Interviewer: The target is a c-type cytochrome from Chengkuizengella, possibly one domain of it: MSKMKKVFIIISLITIFTTACGDNNNVSEENQTSTAVDKNSPAYEIYQQNGCISCHGTDLEGKMGSLTNLQDVGARLNEDEIKNTLLNGKTGTVMPAYGESLSEEDIDTLTSWLSENQ

The starting nanobody, numbered sequentially along its chain, is: EVQLQASGGGFVQPGGSLRLSCAASGSISGLKSIGWFRQAPGKEREFVSAILLNESGASYYADSVKGRFTISRDNSKNTVYLQMNSLRAEDTATYYCAPMPKGLNRKGKDYWGQGTQVTVSS

This is the structural model for those sequences.
Amino acid sequence: MSKMKKVFIIISLITIFTTACGDNNNVSEENQTSTAVDKNSPAYEIYQQNGCISCHGTDLEGKMGSLTNLQDVGARLNEDEIKNTLLNGKTGTVMPAYGESLSEEDIDTLTSWLSENQ
Amino acid sequence: EVQLQASGGGFVQPGGSLRLSCAASGSISGLKSIGWFRQAPGKEREFVSAILLNESGASYYADSVKGRFTISRDNSKNTVYLQMNSLRAEDTATYYCAPMPKGLNRKGKDYWGQGTQVTVSS
Repeated sequence: MSKMKKVFIIISLITIFTTACGDNNNVSEENQTSTAVDKNSPAYEIYQQNGCISCHGTDLEGKMGSLTNLQDVGARLNEDEIKNTLLNGKTGTVMPAYGESLSEEDIDTLTSWLSENQ
Repeated sequence: EVQLQASGGGFVQPGGSLRLSCAASGSISGLKSIGWFRQAPGKEREFVSAILLNESGASYYADSVKGRFTISRDNSKNTVYLQMNSLRAEDTATYYCAPMPKGLNRKGKDYWGQGTQVTVSS
């Protein structure tokens, strides 16, 4: 519960800055990815702690070809598809099922966060 | 619970080759896949390669090693190998093998073991 308070404050500050900029000349942030990843969020903590970085990268860039890139995953998959992938893995691939290792709250947090990546 | 141990590391010149072994303490028949990972000092652990332990035996590679590394499984089915060719200085790291997904967890019991050091240097 305390983590949600911290994330809420951080998100508000970032939103103020991002509304002012929308082109390639936004140098003030030094965030170089197209996703503008907030590495202090509760979602990123879950992502990091469960080893997602190993295959999907520190900046969601993907380390096993373009299909592991998560920077625009919300444009390819809807929320239900993202949640199903987290719960059940991806048949015939090394993407594992997290339904028994992550809480429903953590799965929902990751799903919402990933779906925002258009 | 099966323990996995990486071995076969060493010193090698750029362009050289090494073959790593991932030996299991028991049967791997209950595992869905085994992955190779590496960690250089001051960096996050990164995925290298994985093999499915099903009938297909499909293998997967990080972009940084695709075409240079080959993962394979021994017919005994208790050992997985990583053949590393055309080695570069950037491949210098401690290499680990782990069952997936359990080996991906950064908390709790560490399934990574001590690993095996690969050093690519002239």

Designer: All structures and binding outcomes here are computed predictions, not measurements.

Interviewer: The first trial is L52→N + L104→T. The binder's L52, in CDR2, rests against target G92, T93 and V94, while L104, in CDR3, grazes several residues, including target P96. How does binding shift, if at all?

Designer: It is predicted to shift downward, so the starting design stays. No reliable pose emerges. Making both leucines polar may remove useful hydrophobic cover, but their effects can't be separated.

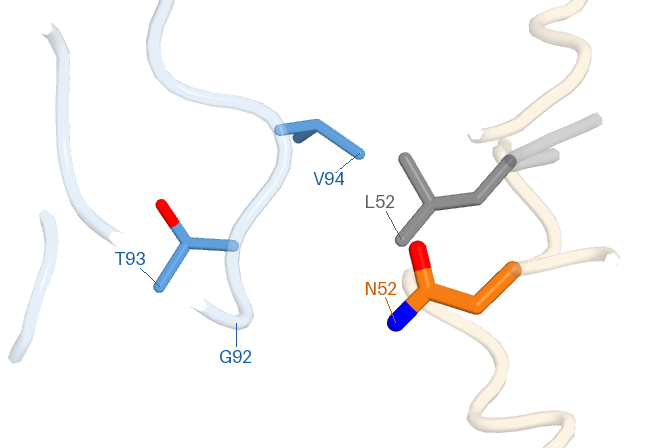
L52→N beside target G92, T93 and V94, with the old side chain gray, the new one orange and target residues blue. Dashes in these pictures mark polar contacts in a single prediction; some don't hold up in repeat predictions, and the text doesn't count them.

Interviewer: Does K107→R, at a CDR3 lysine lying against target Q49, weaken or strengthen the grip?

Designer: Neither; the predicted grip is essentially unchanged, and the lysine stays. Arginine forms a salt bridge with target D106, but binder R106 loses contact with target Q48, which may offset it.

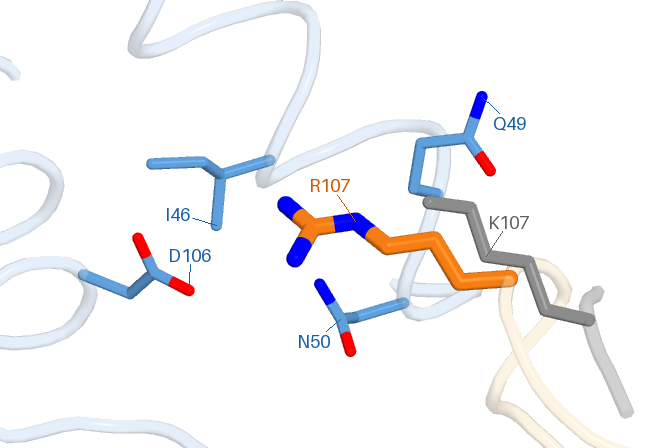
K107→R with target I46, Q49, N50 and D106.

Interviewer: Binder R106, in CDR3, touches target Q48 and Q49 and shares a backbone hydrogen bond with Q49. How does R106→W fare?

Designer: It fares better in the prediction and becomes the best design so far. Tryptophan settles against target N50, G51 and S54. Its broad, rigid ring probably covers these small residues better than a flexible, charged chain.

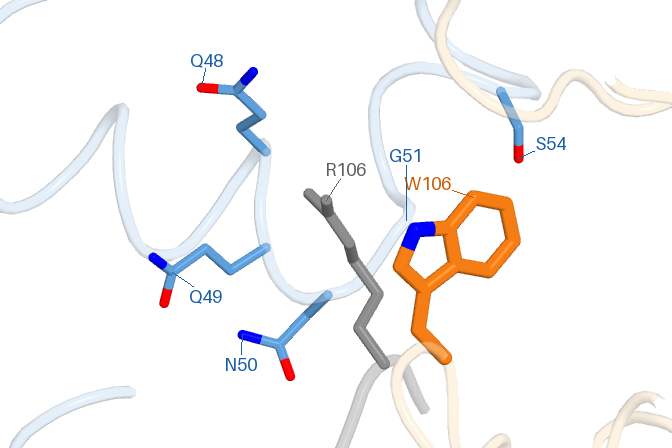
R106→W with target Q48, Q49, N50, G51 and S54, the old binder overlaid on the new pose.

Interviewer: Next is K32→H + P101→N + N105→Q. K32 in CDR1 and N105 in CDR3 have no steady contact, and P101 in CDR3 brushes target A97. Before I order it, does it hurt binding?

Designer: No, it is predicted to help, and all three changes carry forward. H32 just reaches target G92 and T93, Q105 skims target A97 and E100, and N101 makes no lasting contact.

The pose shifts: binder R45 gains a backbone hydrogen bond to target S54, and binder M100 and L104 meet target V94 and G89 respectively, though some earlier contacts go. The benefit may come from this reseating, with no single change isolated.

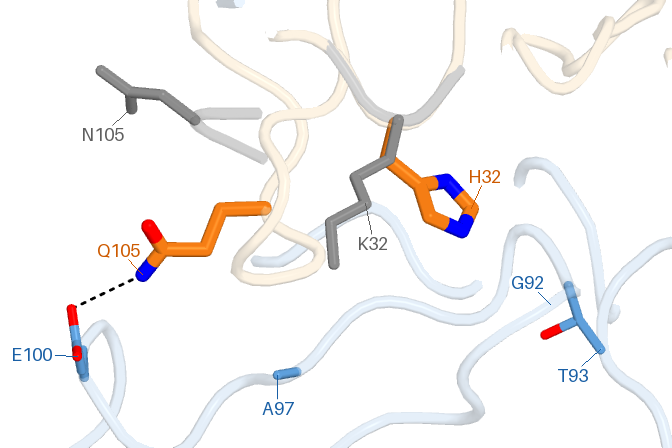
K32→H + N105→Q with target G92, T93, A97 and E100, the old binder overlaid on the new pose.

Interviewer: S33, in CDR1, lightly touches target V94. Is S33→G worth synthesizing for tighter binding?

Designer: No, it is predicted to bind far worse, and no reliable pose is found. So faint a contact hardly explains that. Glycine may leave the loop too flexible.

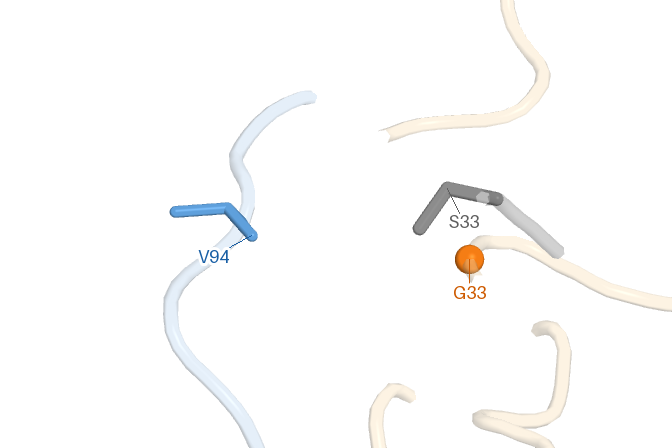
S33→G beside target V94.

Interviewer: How does binding shift with S33→A + K107→R? The serine still grazes target V94, and K107 now has no steady contact.

Designer: Predicted binding shifts upward, making this the best design so far. A33 also grazes V94 and R107 stays unengaged, but binder H32 gains a hydrogen bond to the target's T93 backbone. Alanine, which keeps the beta carbon that glycine lacks, may help position its neighbour. K107→R alone was neutral in an earlier design, but that doesn't settle the credit here.

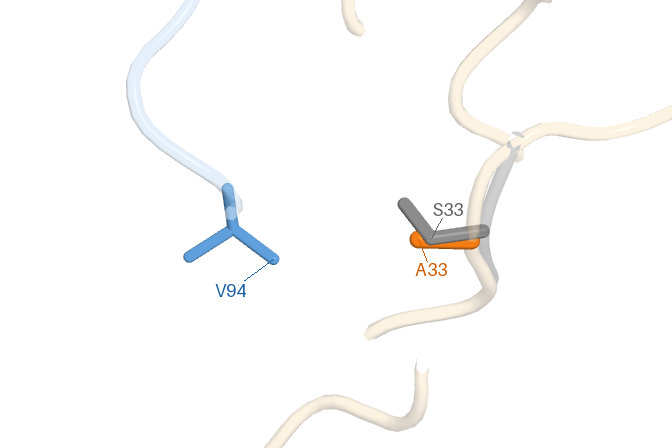
S33→A beside target V94.

Interviewer: What does H32→Y + L52→G + G103→M do to the grip? H32 has that bond to target T93, L52 rests on target G92, and G103, in CDR3, brushes target A97.

Designer: It weakens the predicted grip, so I set it aside. In a different pose, Y32 lies against target V94 and hydrogen-bonds to its backbone, while G52 and M103 only skim target V94 and G51 respectively. The new bond may not repay the lost histidine and leucine contacts.

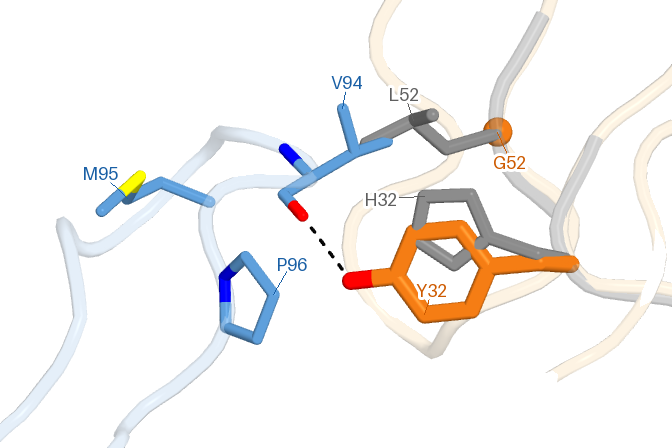
H32→Y + L52→G with target V94, M95 and P96, the old binder overlaid on the new pose.

Interviewer: In the best design so far, W106 covers target V94 and P96 and hydrogen-bonds to the V94 backbone. How does W106→F compare?

Designer: It fares far worse in the prediction. Phenylalanine keeps only the P96 contact, the pose shifts, and binder M100 and L104 come off P96. The smaller ring has no NH to donate, suggesting that both tryptophan's size and its hydrogen bond matter.

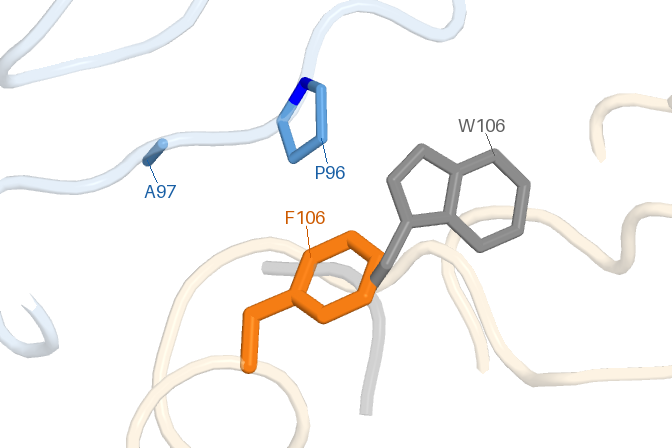
W106→F with target P96 and A97, the old binder overlaid on the new pose.

Interviewer: L104 sits against target G89 and P96, with a backbone hydrogen bond to A97, and W106 holds V94 and P96. Does L104→G + W106→P hurt binding?

Designer: Yes, predicted binding suffers badly. The pose moves, G104 only grazes target S101, P106 has no steady contact, and binder M100 leaves target P96. This probably strips away the hydrophobic cluster around that proline, and may distort CDR3 too.

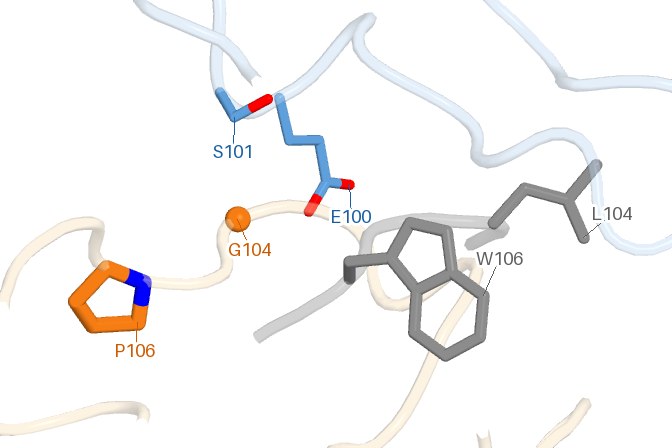
L104→G + W106→P with target E100 and S101, the old binder overlaid on the new pose.

Interviewer: Is H32→L + M100→I worth making? H32 bonds to the target's T93 backbone, and M100, in CDR3, lies across target V94 and P96.

Designer: No, binding is expected to be far worse. L32 contacts V94 but its side chain cannot hydrogen-bond, and I100 hardly reaches V94 or P96. Binder L104 also loses its bond to target A97. The missing polar anchor and isoleucine's shorter, branched shape could both contribute.

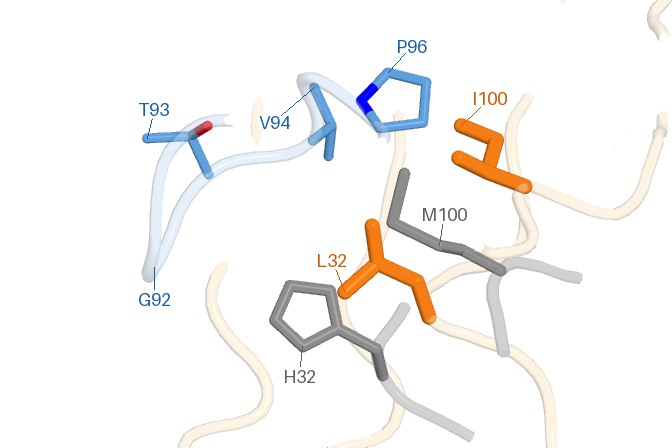
H32→L + M100→I with target G92, T93, V94 and P96.

Interviewer: How does binding shift with L104→W + Q105→Y? L104 engages target G89, P96 and A97, while Q105 skims target A97 and E100.

Designer: It shifts downward in the prediction. W104 merely brushes target S101, and Y105 finds no steady partner. Framework residues F37, E44 and R45 lose contacts with target I53 and S54, despite gains elsewhere. Two large rings may not fit where the leucine and glutamine sit.

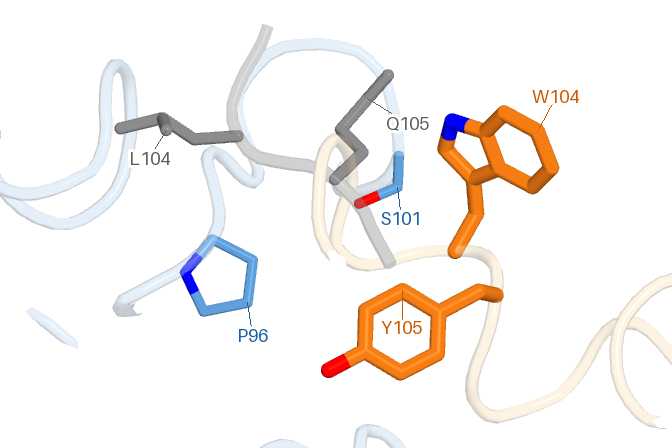
L104→W + Q105→Y with target P96 and S101, the old binder overlaid on the new pose.

Interviewer: Does L52→I, at the leucine resting on target G92, weaken or strengthen the grip?

Designer: Neither; the predicted grip is about the same, so leucine stays. Isoleucine leans on target T93 instead, and binder Y60 also gains contact there. A hydrophobic side chain of similar size seems to serve equally well.

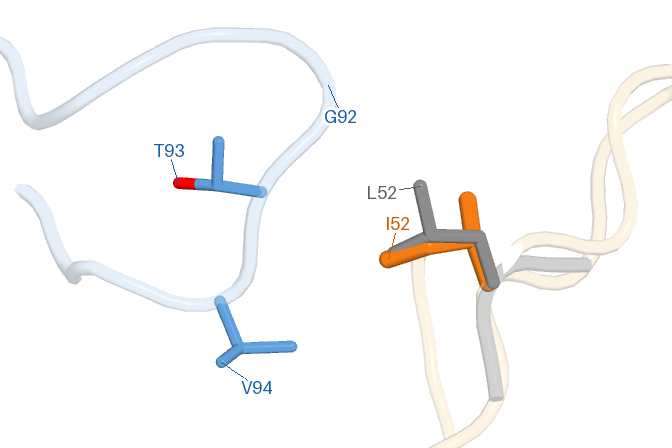
L52→I with target G92, T93 and V94.

Interviewer: How does H32→S + L52→N + W106→K fare? The old residues contact target T93, G92, and V94 with P96, respectively.

Designer: Far worse, by the prediction. S32 loses steady contact, N52 only skims target G92 to V94, and K106 lies against target Q49. Binder K102 gains a salt bridge with target E100, but that apparently cannot replace two hydrogen bonds and the packing around target P96.

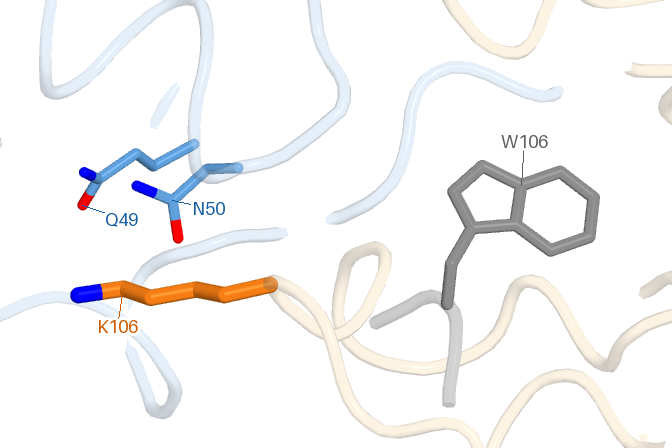
W106→K with target Q49 and N50, the old binder overlaid on the new pose.

Interviewer: Before I order L52→K, which again replaces the leucine on target G92, does it hurt binding?

Designer: Yes, predicted binding drops sharply, with no dependable pose. Target G92, T93 and V94 offer no opposite charge, so lysine is probably costly to bury where leucine and isoleucine both fit.

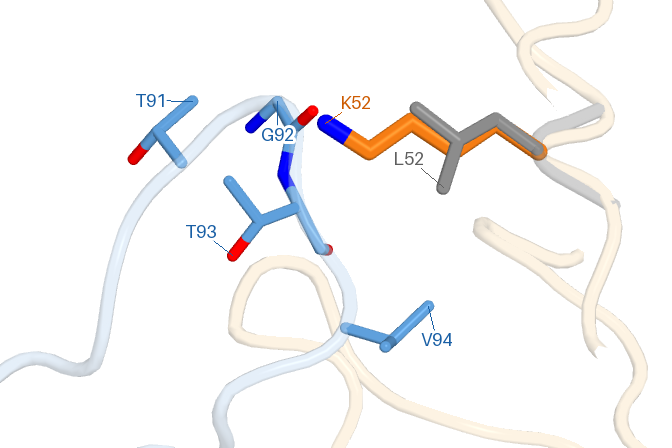
L52→K with target T91, G92, T93 and V94, the variant overlaid on the earlier design's pose.

Interviewer: Is H32→F + W106→Y worth synthesizing? The old rings hydrogen-bond to the target backbone at T93 and V94 respectively.

Designer: No, it is predicted to bind far worse. The pose shifts, F32 lies on target V94 and P96, and Y106 sits by target Q49. Both hydrogen bonds disappear, suggesting that being aromatic is not enough and that the placement of the ring nitrogens matters.

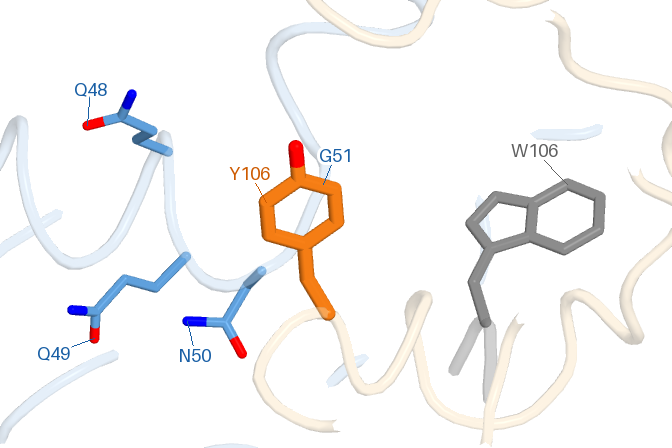
W106→Y with target Q48, Q49, N50 and G51, the old binder overlaid on the new pose.

Interviewer: How does binding shift with L52→E + Q105→H? L52 rests on target G92, and Q105 lightly touches target A97 and E100.

Designer: Predicted binding shifts far downward. E52 only grazes target G92 to V94, and H105 has no steady contact. As the pose moves, binder W106 leaves target V94 and binder L104 loses its bond to A97. Charge at 52 may again be unwelcome, though the histidine could share responsibility.

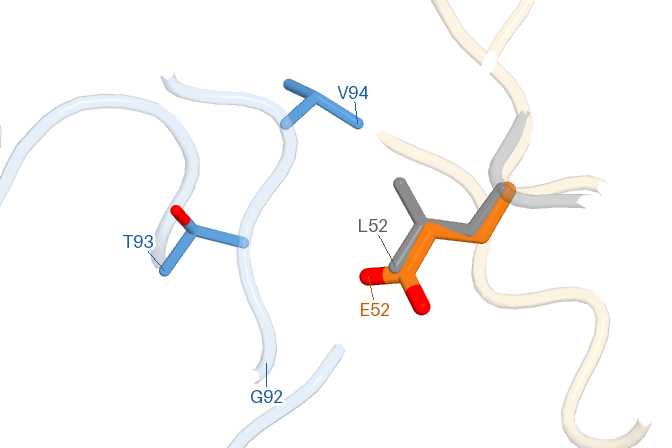
L52→E with target G92, T93 and V94, the old binder overlaid on the new pose.

Interviewer: What does M100→L do to the grip, given that the methionine spans target V94 and P96?

Designer: The predicted grip is essentially unchanged, so methionine stays. Leucine keeps V94 but not P96, suggesting that V94 is this position's more important contact.

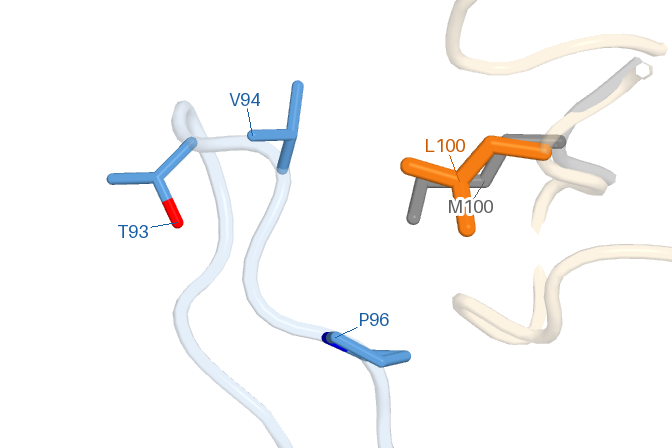
M100→L with target T93, V94 and P96.

Interviewer: How does H32→R + G103→V + L104→R fare? H32 bonds to target T93, G103 brushes target A97, and L104 engages target G89, P96 and A97.

Designer: It fares far worse in the prediction. R32 hydrogen-bonds to the target's M95 backbone and V103 meets target P96 and Y98, but R104 only skims target S101. The pose shifts, and framework contacts with target I53 and S54 are lost. The long, charged arginines may unseat the binder, though no change is isolated.

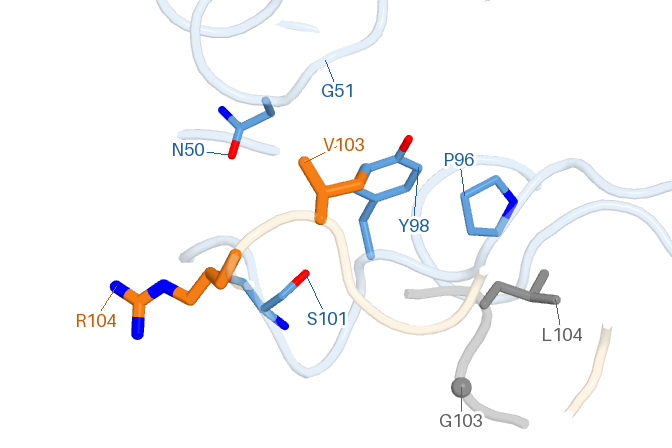
L104→R + G103→V with target N50, G51, P96, Y98 and S101, the old binder overlaid on the new pose.

Interviewer: Which design is best overall?

Designer: The one from the sixth trial, carrying K32→H + S33→A + P101→N + N105→Q + R106→W + K107→R. It is predicted to bind far better than the start, with a confidently modelled interface. Its sequence is: EVQLQASGGGFVQPGGSLRLSCAASGSISGLHAIGWFRQAPGKEREFVSAILLNESGASYYADSVKGRFTISRDNSKNTVYLQMNSLRAEDTATYYCAPMNKGLQWRGKDYWGQGTQVTVSS

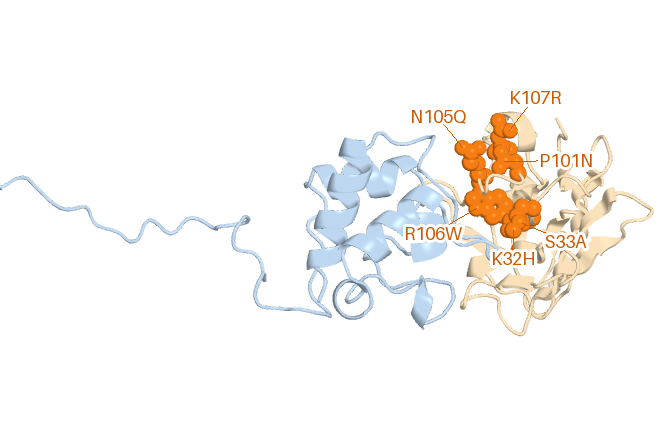
The final complex, with the target pale blue, the binder pale orange and side chains that differ from the start as orange spheres.

Interviewer: What does this target want from a binder?

Designer: The predictions favor hydrophobic cover and backbone hydrogen bonds along the target loop from G89 to A97. On the binder, that means tryptophan at 106 for V94 and P96, histidine at 32 for the T93 backbone, leucine or isoleucine at 52, methionine or leucine at 100, and leucine at 104. The evidence for 32 and 104 comes only from combined changes.

The framework, unchanged throughout, carries the rest of the modelled interface. Binder F37, E44, R45 and F47 sit around target I53 to C55, E46 forms a salt bridge with target K63, and Y60 and D63 contact target M64 while bonding to the target backbone.

The predictions favor alanine at 33 and argue against glycine there, charge at 52 and smaller rings at 106. They also discourage trading the packing around target V94 and P96 for a new contact elsewhere.